# Design review: a minibinder for a Bacillales DUF6985 domain-containing protein

Target sequence: MHFRNDMSHFLHRVEMALFTYYQENYLEYRELVGEDEADKVTPEIQTIAELNSFVTPTELIVRRVRENGIRRLGLLFDCCWDDNGVGVRIENESIVEIGYQDIVL

Starting binder: GKKKKRKKIEEIILAILEGNRGSEDIEELIYALVQVIKHIFKEEDEEEEKDEDRYRFSLKKFGVNSLKQLSKVVDAAIFVVDLIQLLEKQ

Predicted starting complex, target first:
Amino acid sequence: MHFRNDMSHFLHRVEMALFTYYQENYLEYRELVGEDEADKVTPEIQTIAELNSFVTPTELIVRRVRENGIRRLGLLFDCCWDDNGVGVRIENESIVEIGYQDIVL
Amino acid sequence: GKKKKRKKIEEIILAILEGNRGSEDIEELIYALVQVIKHIFKEEDEEEEKDEDRYRFSLKKFGVNSLKQLSKVVDAAIFVVDLIQLLEKQ
Repeated sequence: MHFRNDMSHFLHRVEMALFTYYQENYLEYRELVGEDEADKVTPEIQTIAELNSFVTPTELIVRRVRENGIRRLGLLFDCCWDDNGVGVRIENESIVEIGYQDIVL
Repeated sequence: GKKKKRKKIEEIILAILEGNRGSEDIEELIYALVQVIKHIFKEEDEEEEKDEDRYRFSLKKFGVNSLKQLSKVVDAAIFVVDLIQLLEKQ
């Protein structure tokens, strides 16, 4: 099955994964950015649409297929709460990890 | 070898560009990816391991500024991944 056959579904999964990552981690990020900034850059949000104000796609990374045969894409995003941004690693058409940008490098 | 792989790449790239002619943002992304592919095959020299594992493309430069706009680039990325995989099999 190719990405093209599942494109709208795939994009929704990326959005859901970013939203889930935010909901699981934003309290820790509030601590790191400090109370003066927390409500500005790590607010409590209820919807995926609210995430658009805090996360901006920046880069696409395409990796060579190496000895393990895995097709690997990386999506990088700027985010308001961390200068290191957020990365989404995609292997063989599946989201396999979200975290710091180094997971897609 | 090298010239044969390069000709296949160029044919695929031209087909991608022709298929996306009406979209300014997508065309620019595909063109940048094409330049990356062409660069790789200039370096088929065994003495130099200049092939790096990755190619990075700025989404802001191509007008992708929101989560909704990611669909513009994913089709192009799939084409590029498939193209790279095809060329590395040969």

All structures and effects on binding described here are computed predictions, not measurements.

## The binder strand and its flanks

The first mutant applies R56N/F57D/N65F to the starting binder, our initial template. Binder R56 forms a salt bridge with target E59, F57 lies against target L60 and V62, and N65 grazes target T56 and P57. The predicted effect is to weaken binding. No reliable pose emerges, though aspartate plausibly suits that hydrophobic patch poorly.

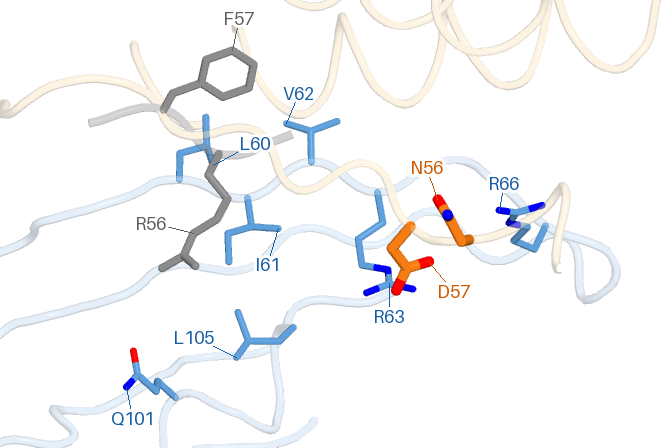
F57D and R56N laid onto the earlier pose near target L60, I61 and V62, with old side chains gray, new ones orange and target residues blue. The close-ups each come from a single predicted structure, whose polar contacts are dashed; some don't hold up in repeat predictions, and the text doesn't count them.

R54V/R56Y/F57Y changes the same two strand residues plus R54, which rests on target I61, R63 and L105. This mutant is predicted to bind less avidly than the template. It cannot be placed confidently, so contacts offer no explanation.

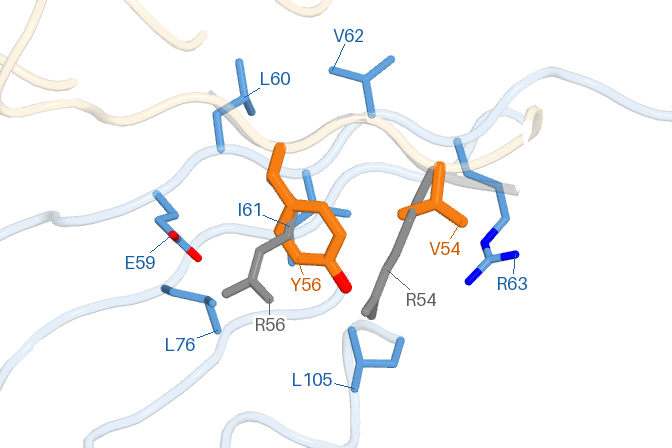
R56Y and R54V beside target E59, I61, R63 and L105.

R54K/S66V/I78Q alters R54 again, along with S66, which brushes target P57, and I78, which touches target F3. As a result, predicted affinity decreases. The pose is again uncertain; a polar residue on the binder's third helix may contribute.

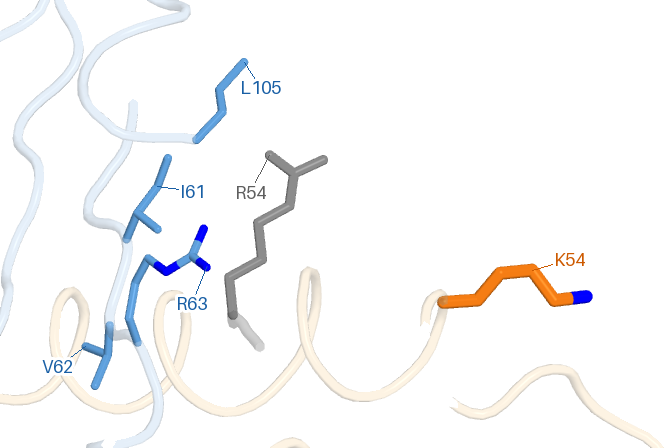
R54K laid onto the earlier pose near target I61, R63 and L105.

## Where the third helix and strand meet the target

In E47L/D51G/L67H, binder E47 has no steady contact, D51 grazes target R66, and L67 sits against target E15, L18, N52 and F77. Against the template, the prediction is far better, and this mutant becomes the template. H67 only brushes target L11 and E15, while binder L29, R56 and V74 gain packing against target F3, E59 and L60, respectively. The binder may settle more favorably overall, but no single change can be credited.

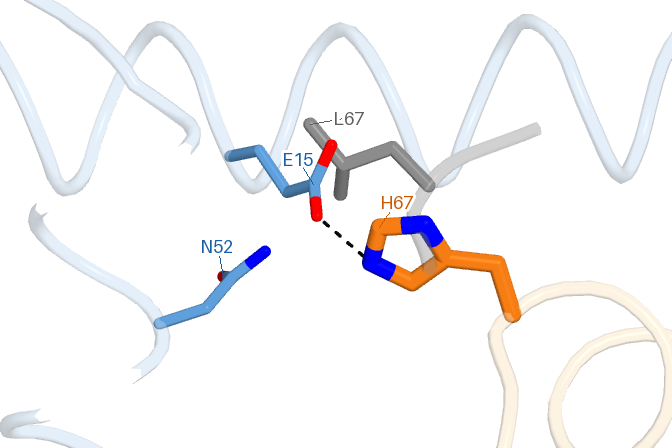
L67H near target E15 and N52, with the old binder laid onto the new pose.

Consider F57Q/S71A/I78L, whose original residues touch target L60 and V62, M7, and L73, respectively. It is predicted to hurt binding greatly. No dependable pose results, as with both earlier replacements of binder F57, which hints that the phenyl ring helps seat the strand.

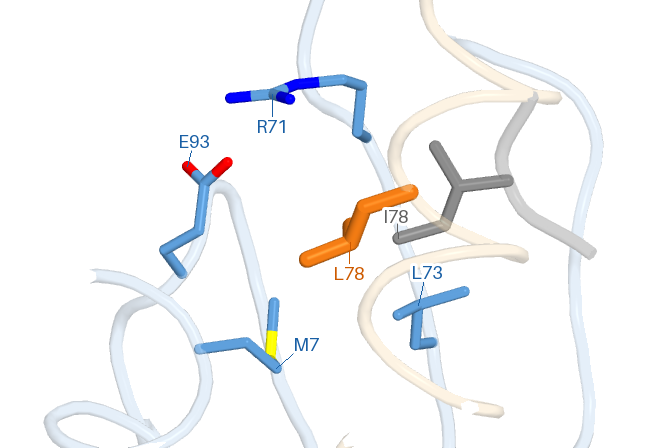
I78L among target M7, R71, L73 and E93.

Y55L/H67M/Q85Y replaces Y55, which hydrogen-bonds to target V62 and R64, the lightly engaged H67, and Q85, which contacts target R64 and V65. Its predicted effect is to strengthen binding, and it becomes the template. L55 keeps the backbone bond and lies against target V62 and R64, M67 reaches target E15 and F77, and Y85 rests on target R66. Binder D53 also gains packing with target R63 and hydrogen bonds to the backbone of target R64 and V65. Better nonpolar fit and a more firmly held loop may both contribute.

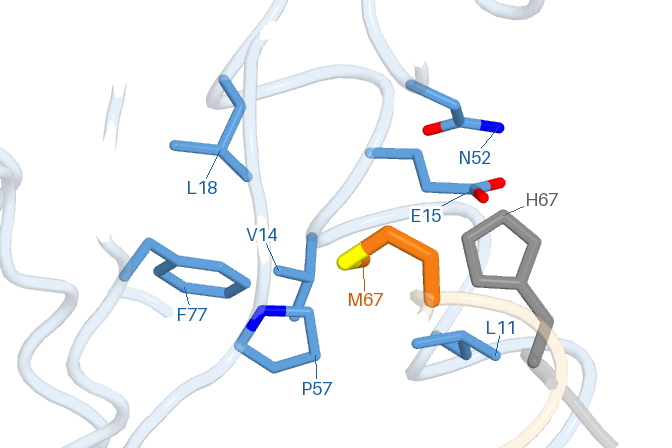
H67M near target E15, L18 and F77, with the old binder laid onto the new pose.

K42M/R54E/N65S changes K42, which has no steady contact, the peripheral N65, and R54, whose charge lies near that of target R63. The mutant is expected to bind far less avidly than the template. E54 does form a salt bridge with target R63, but binder D53 loses its newly gained contacts. The neighboring acids may compete for one arginine.

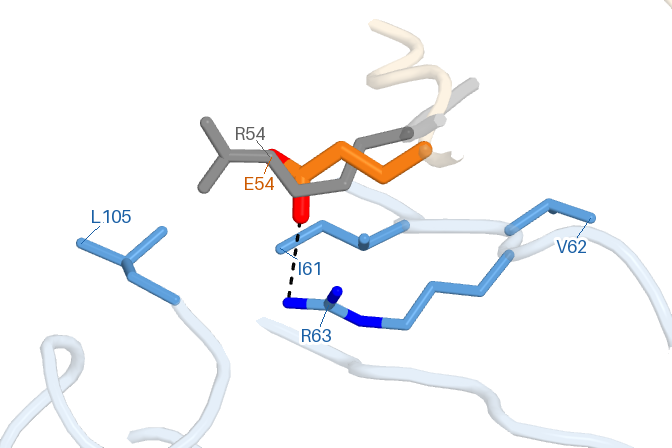
R54E beside target I61, R63 and L105.

N65S/I78V/F79K pairs the same loop change with changes at I78, against target R71 and L73, and F79, against target F3. Predicted affinity decreases sharply as a result. V78 keeps its partners and adds target F3 and M7, and K79 still touches target F3, but binder I16 leaves target M1 and binder D53 loosens. Lysine is probably a poor substitute for ring-to-ring packing.

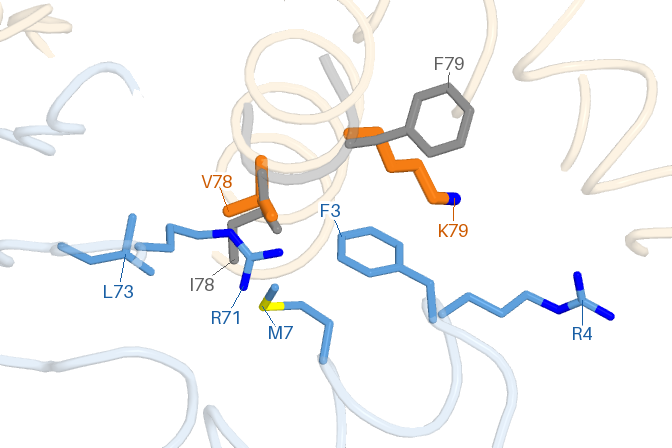
I78V and F79K near target F3, M7, R71 and L73.

N65H/V74Q/F79M revisits binder N65 and F79 and replaces V74, which touches target M7. Compared with the template, it is predicted to be far worse. Q74 shifts to target F10, H65 and M79 keep their predecessors' partners, and binder D53 loses hydrogen bonds. Placing an amide among hydrophobic side chains is one likely cost.

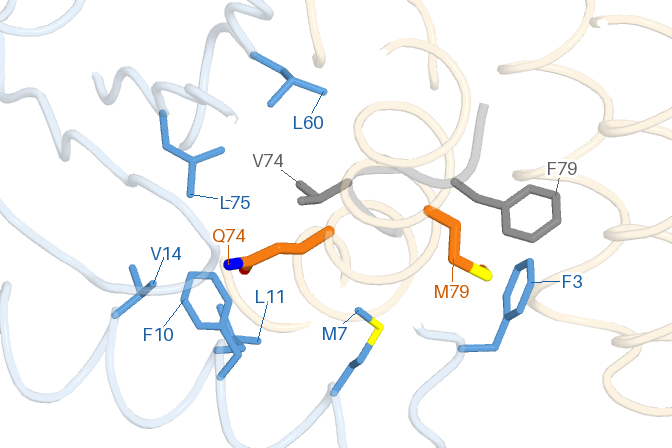
V74Q and F79M near target F3, M7 and F10.

## Around the target's arginine-rich loop

Take D53F/F57V/V74I. Binder D53 forms a salt bridge with target R63 and bonds to the backbone of target R64 and V65; F57 covers target L60 and V62, and V74 meets target M7. The changes are expected to hurt binding severely. F53 packs without polar bonds, and V57 retains only its backbone bond. I74 adds target F10 and L75, apparently too little to compensate.

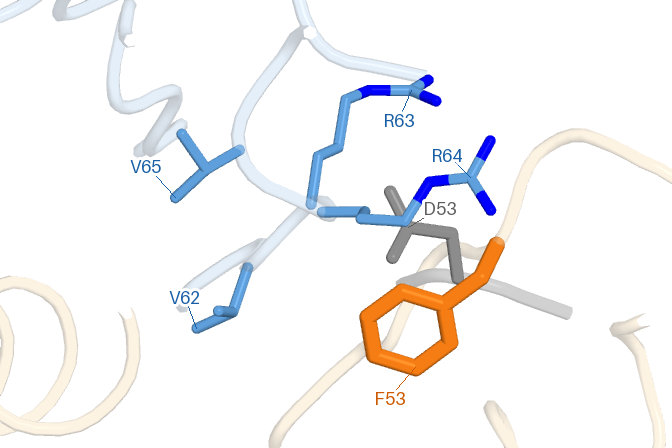
D53F beside target R63, R64 and V65.

D25F/L47W/L55V replaces D25, salt-bridged to target R4, and two leucines that lean on target R64. Its modelled effect is to weaken binding greatly. Neither F25 nor W47 finds a steady partner, and V55 keeps only its backbone bond to target V62. Lost charge pairing and valine's shorter reach are plausible causes.

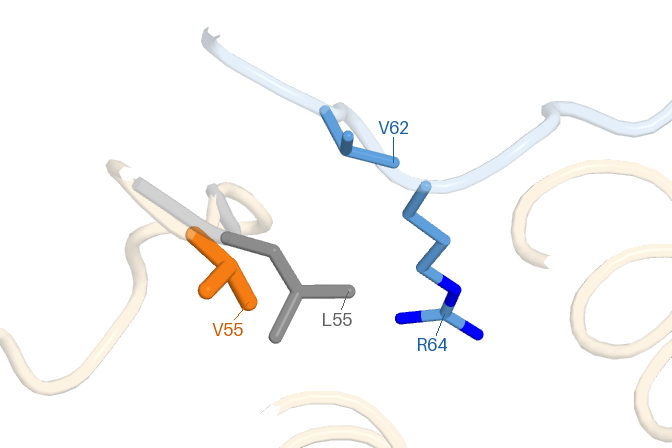
L55V beside target V62 and R64.

D25F/A77I/Y85F repeats the change at 25 and alters A77, which grazes target L60 and V62, and Y85, against target R66. This mutant is predicted to bind much less avidly than the template. I77 meets target L60 and F85 moves to target V65 and G69, but the bridge to target R4 disappears. Both D25F mutants implicate that bridge, though neither isolates it.

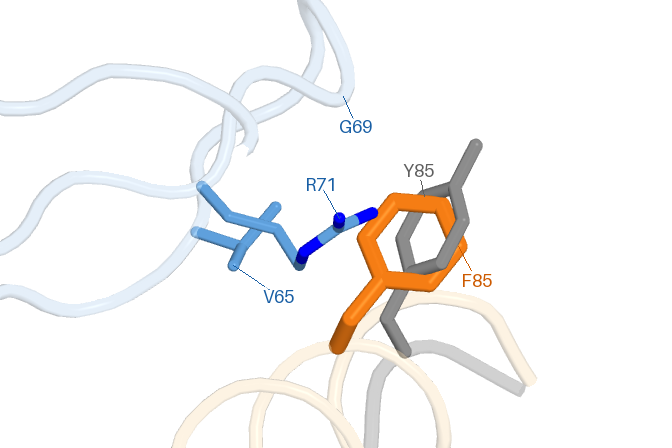
Y85F near target V65, G69 and R71, with the old binder laid onto the new pose.

In I26A/R54S/D75P, binder I26 has no steady contact, R54 spans target I61, R63 and L105, and D75 touches target F3 and M7. With these changes, computed affinity decreases. S54 scarcely reaches the target strand, while P75 keeps both partners. Losing arginine's long packing surface may matter, and proline may strain the helix.

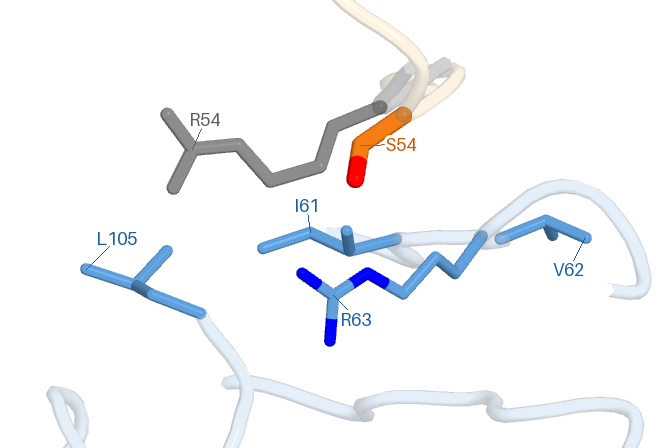
R54S beside target I61, R63 and L105.

## Charged borders of the helix and strand

L55M/M67E/Y85L changes L55, against target V62 and R64, M67, against target E15 and F77, and Y85, against target R66. Relative to the template, the prediction is far worse. M55 loses its packing and L85 moves to target V65. E67 hydrogen-bonds to target N52 but sits close to target E15, suggesting charge repulsion.

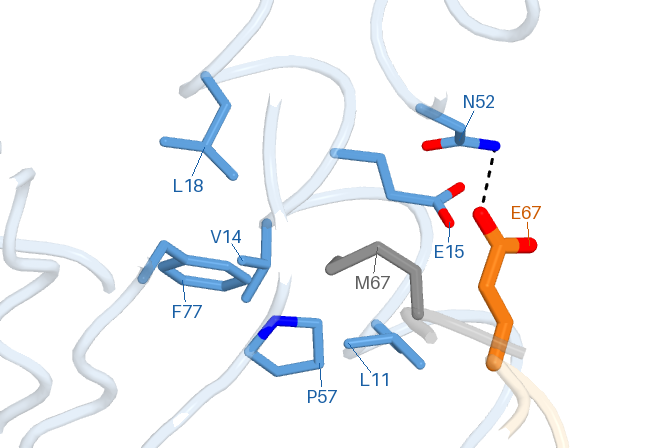
M67E near target E15, N52 and F77.

Consider I16L/R56Q/D75E. Binder I16 touches target M1, R56 pairs with target E59 and lies on I61 of the same strand, and D75 meets target F3 and M7. The changes are predicted to hurt binding. L16 keeps its contact and E75 adds target R4, but Q56 leaves target I61 and trades the salt bridge for a hydrogen bond, probably a weaker link.

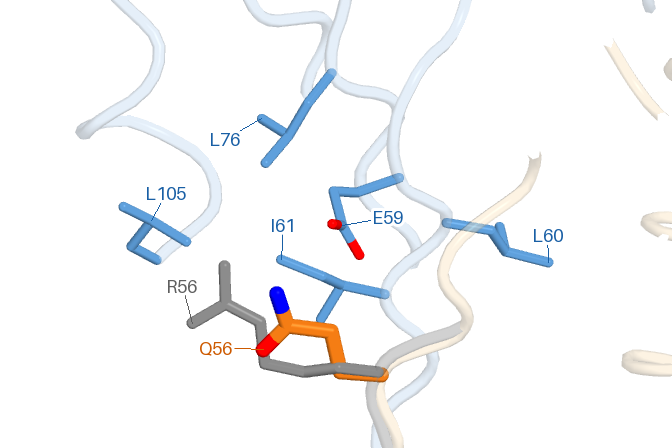
R56Q beside target E59 and I61.

S71M/I78W/D82A replaces S71, which brushes target M7 and L11, I78, against target R71 and L73, and D82, salt-bridged to target R66 and R71. As a result, predicted affinity falls steeply. M71 and W78 both touch more of the target, whereas A82 has no steady partner. The extra bulk may disturb the fit or fail to repay the lost bridges.

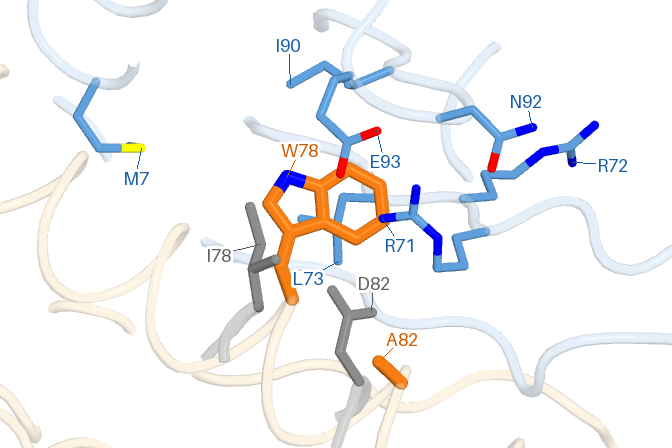
I78W and D82A near target R71, L73, I90 and E93.

I26Y/E52F/R56S changes the unengaged I26, E52, whose backbone bonds to target R64, and R56, the partner of target E59 and I61. Against the template, modelled binding is far worse. Y26 makes no steady contact, F52 only grazes target R64, and S56 retains just a hydrogen bond to target E59. Binder D53 also loses its bridge to target R63, so weaker anchoring of both loop and strand is a likely reason.

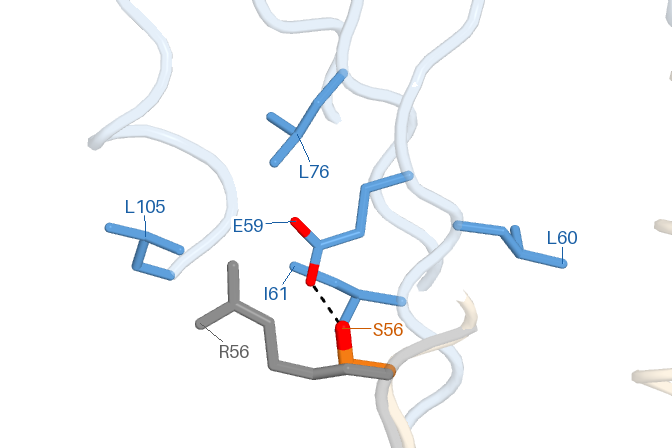
R56S beside target E59, L60 and I61.

## The whole interface

The best design carries E47L/D51G/L67H followed by Y55L/H67M/Q85Y, leaving methionine at 67. It has a confidently modelled interface and is predicted to bind far better than the starting binder.

Final binder: GKKKKRKKIEEIILAILEGNRGSEDIEELIYALVQVIKHIFKEEDELEEKGEDRLRFSLKKFGVNSMKQLSKVVDAAIFVVDLIYLLEKQ

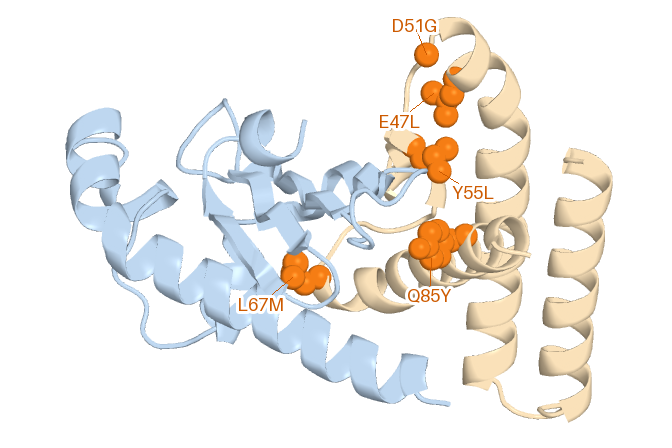
The final complex, with the target pale blue, the binder pale orange and side chains that differ from the start as orange spheres.

The predictions favor a binder strand and adjoining loops that pair backbone to backbone with target T58, L60, V62 and R64. Because changes always came together, individual side-chain preferences are inferences. On the binder, they point to leucine at 55 and phenylalanine at 57 for hydrophobic packing, with arginines at 54 and 56 to cover target I61 and pair with target E59. Aspartate suits binder position 53: its added hydrogen bond to the target R64 backbone vanishes in every mutant of the best design, even with distant changes, so it may reflect overall seating.

Along the third helix, the favored residues are methionine at 67, moderately sized hydrophobic side chains at 70, 74 and 78, phenylalanine at 79 and tyrosine at 85. Binder acids at 25 and 82 complement target R4, R66 and R71.

The predictions argue against polar residues at those hydrophobic positions, an acid beside target E15, shorter strand side chains, and exchanging salt bridges for bulk. An added contact, even a salt bridge, does not by itself mean better predicted binding.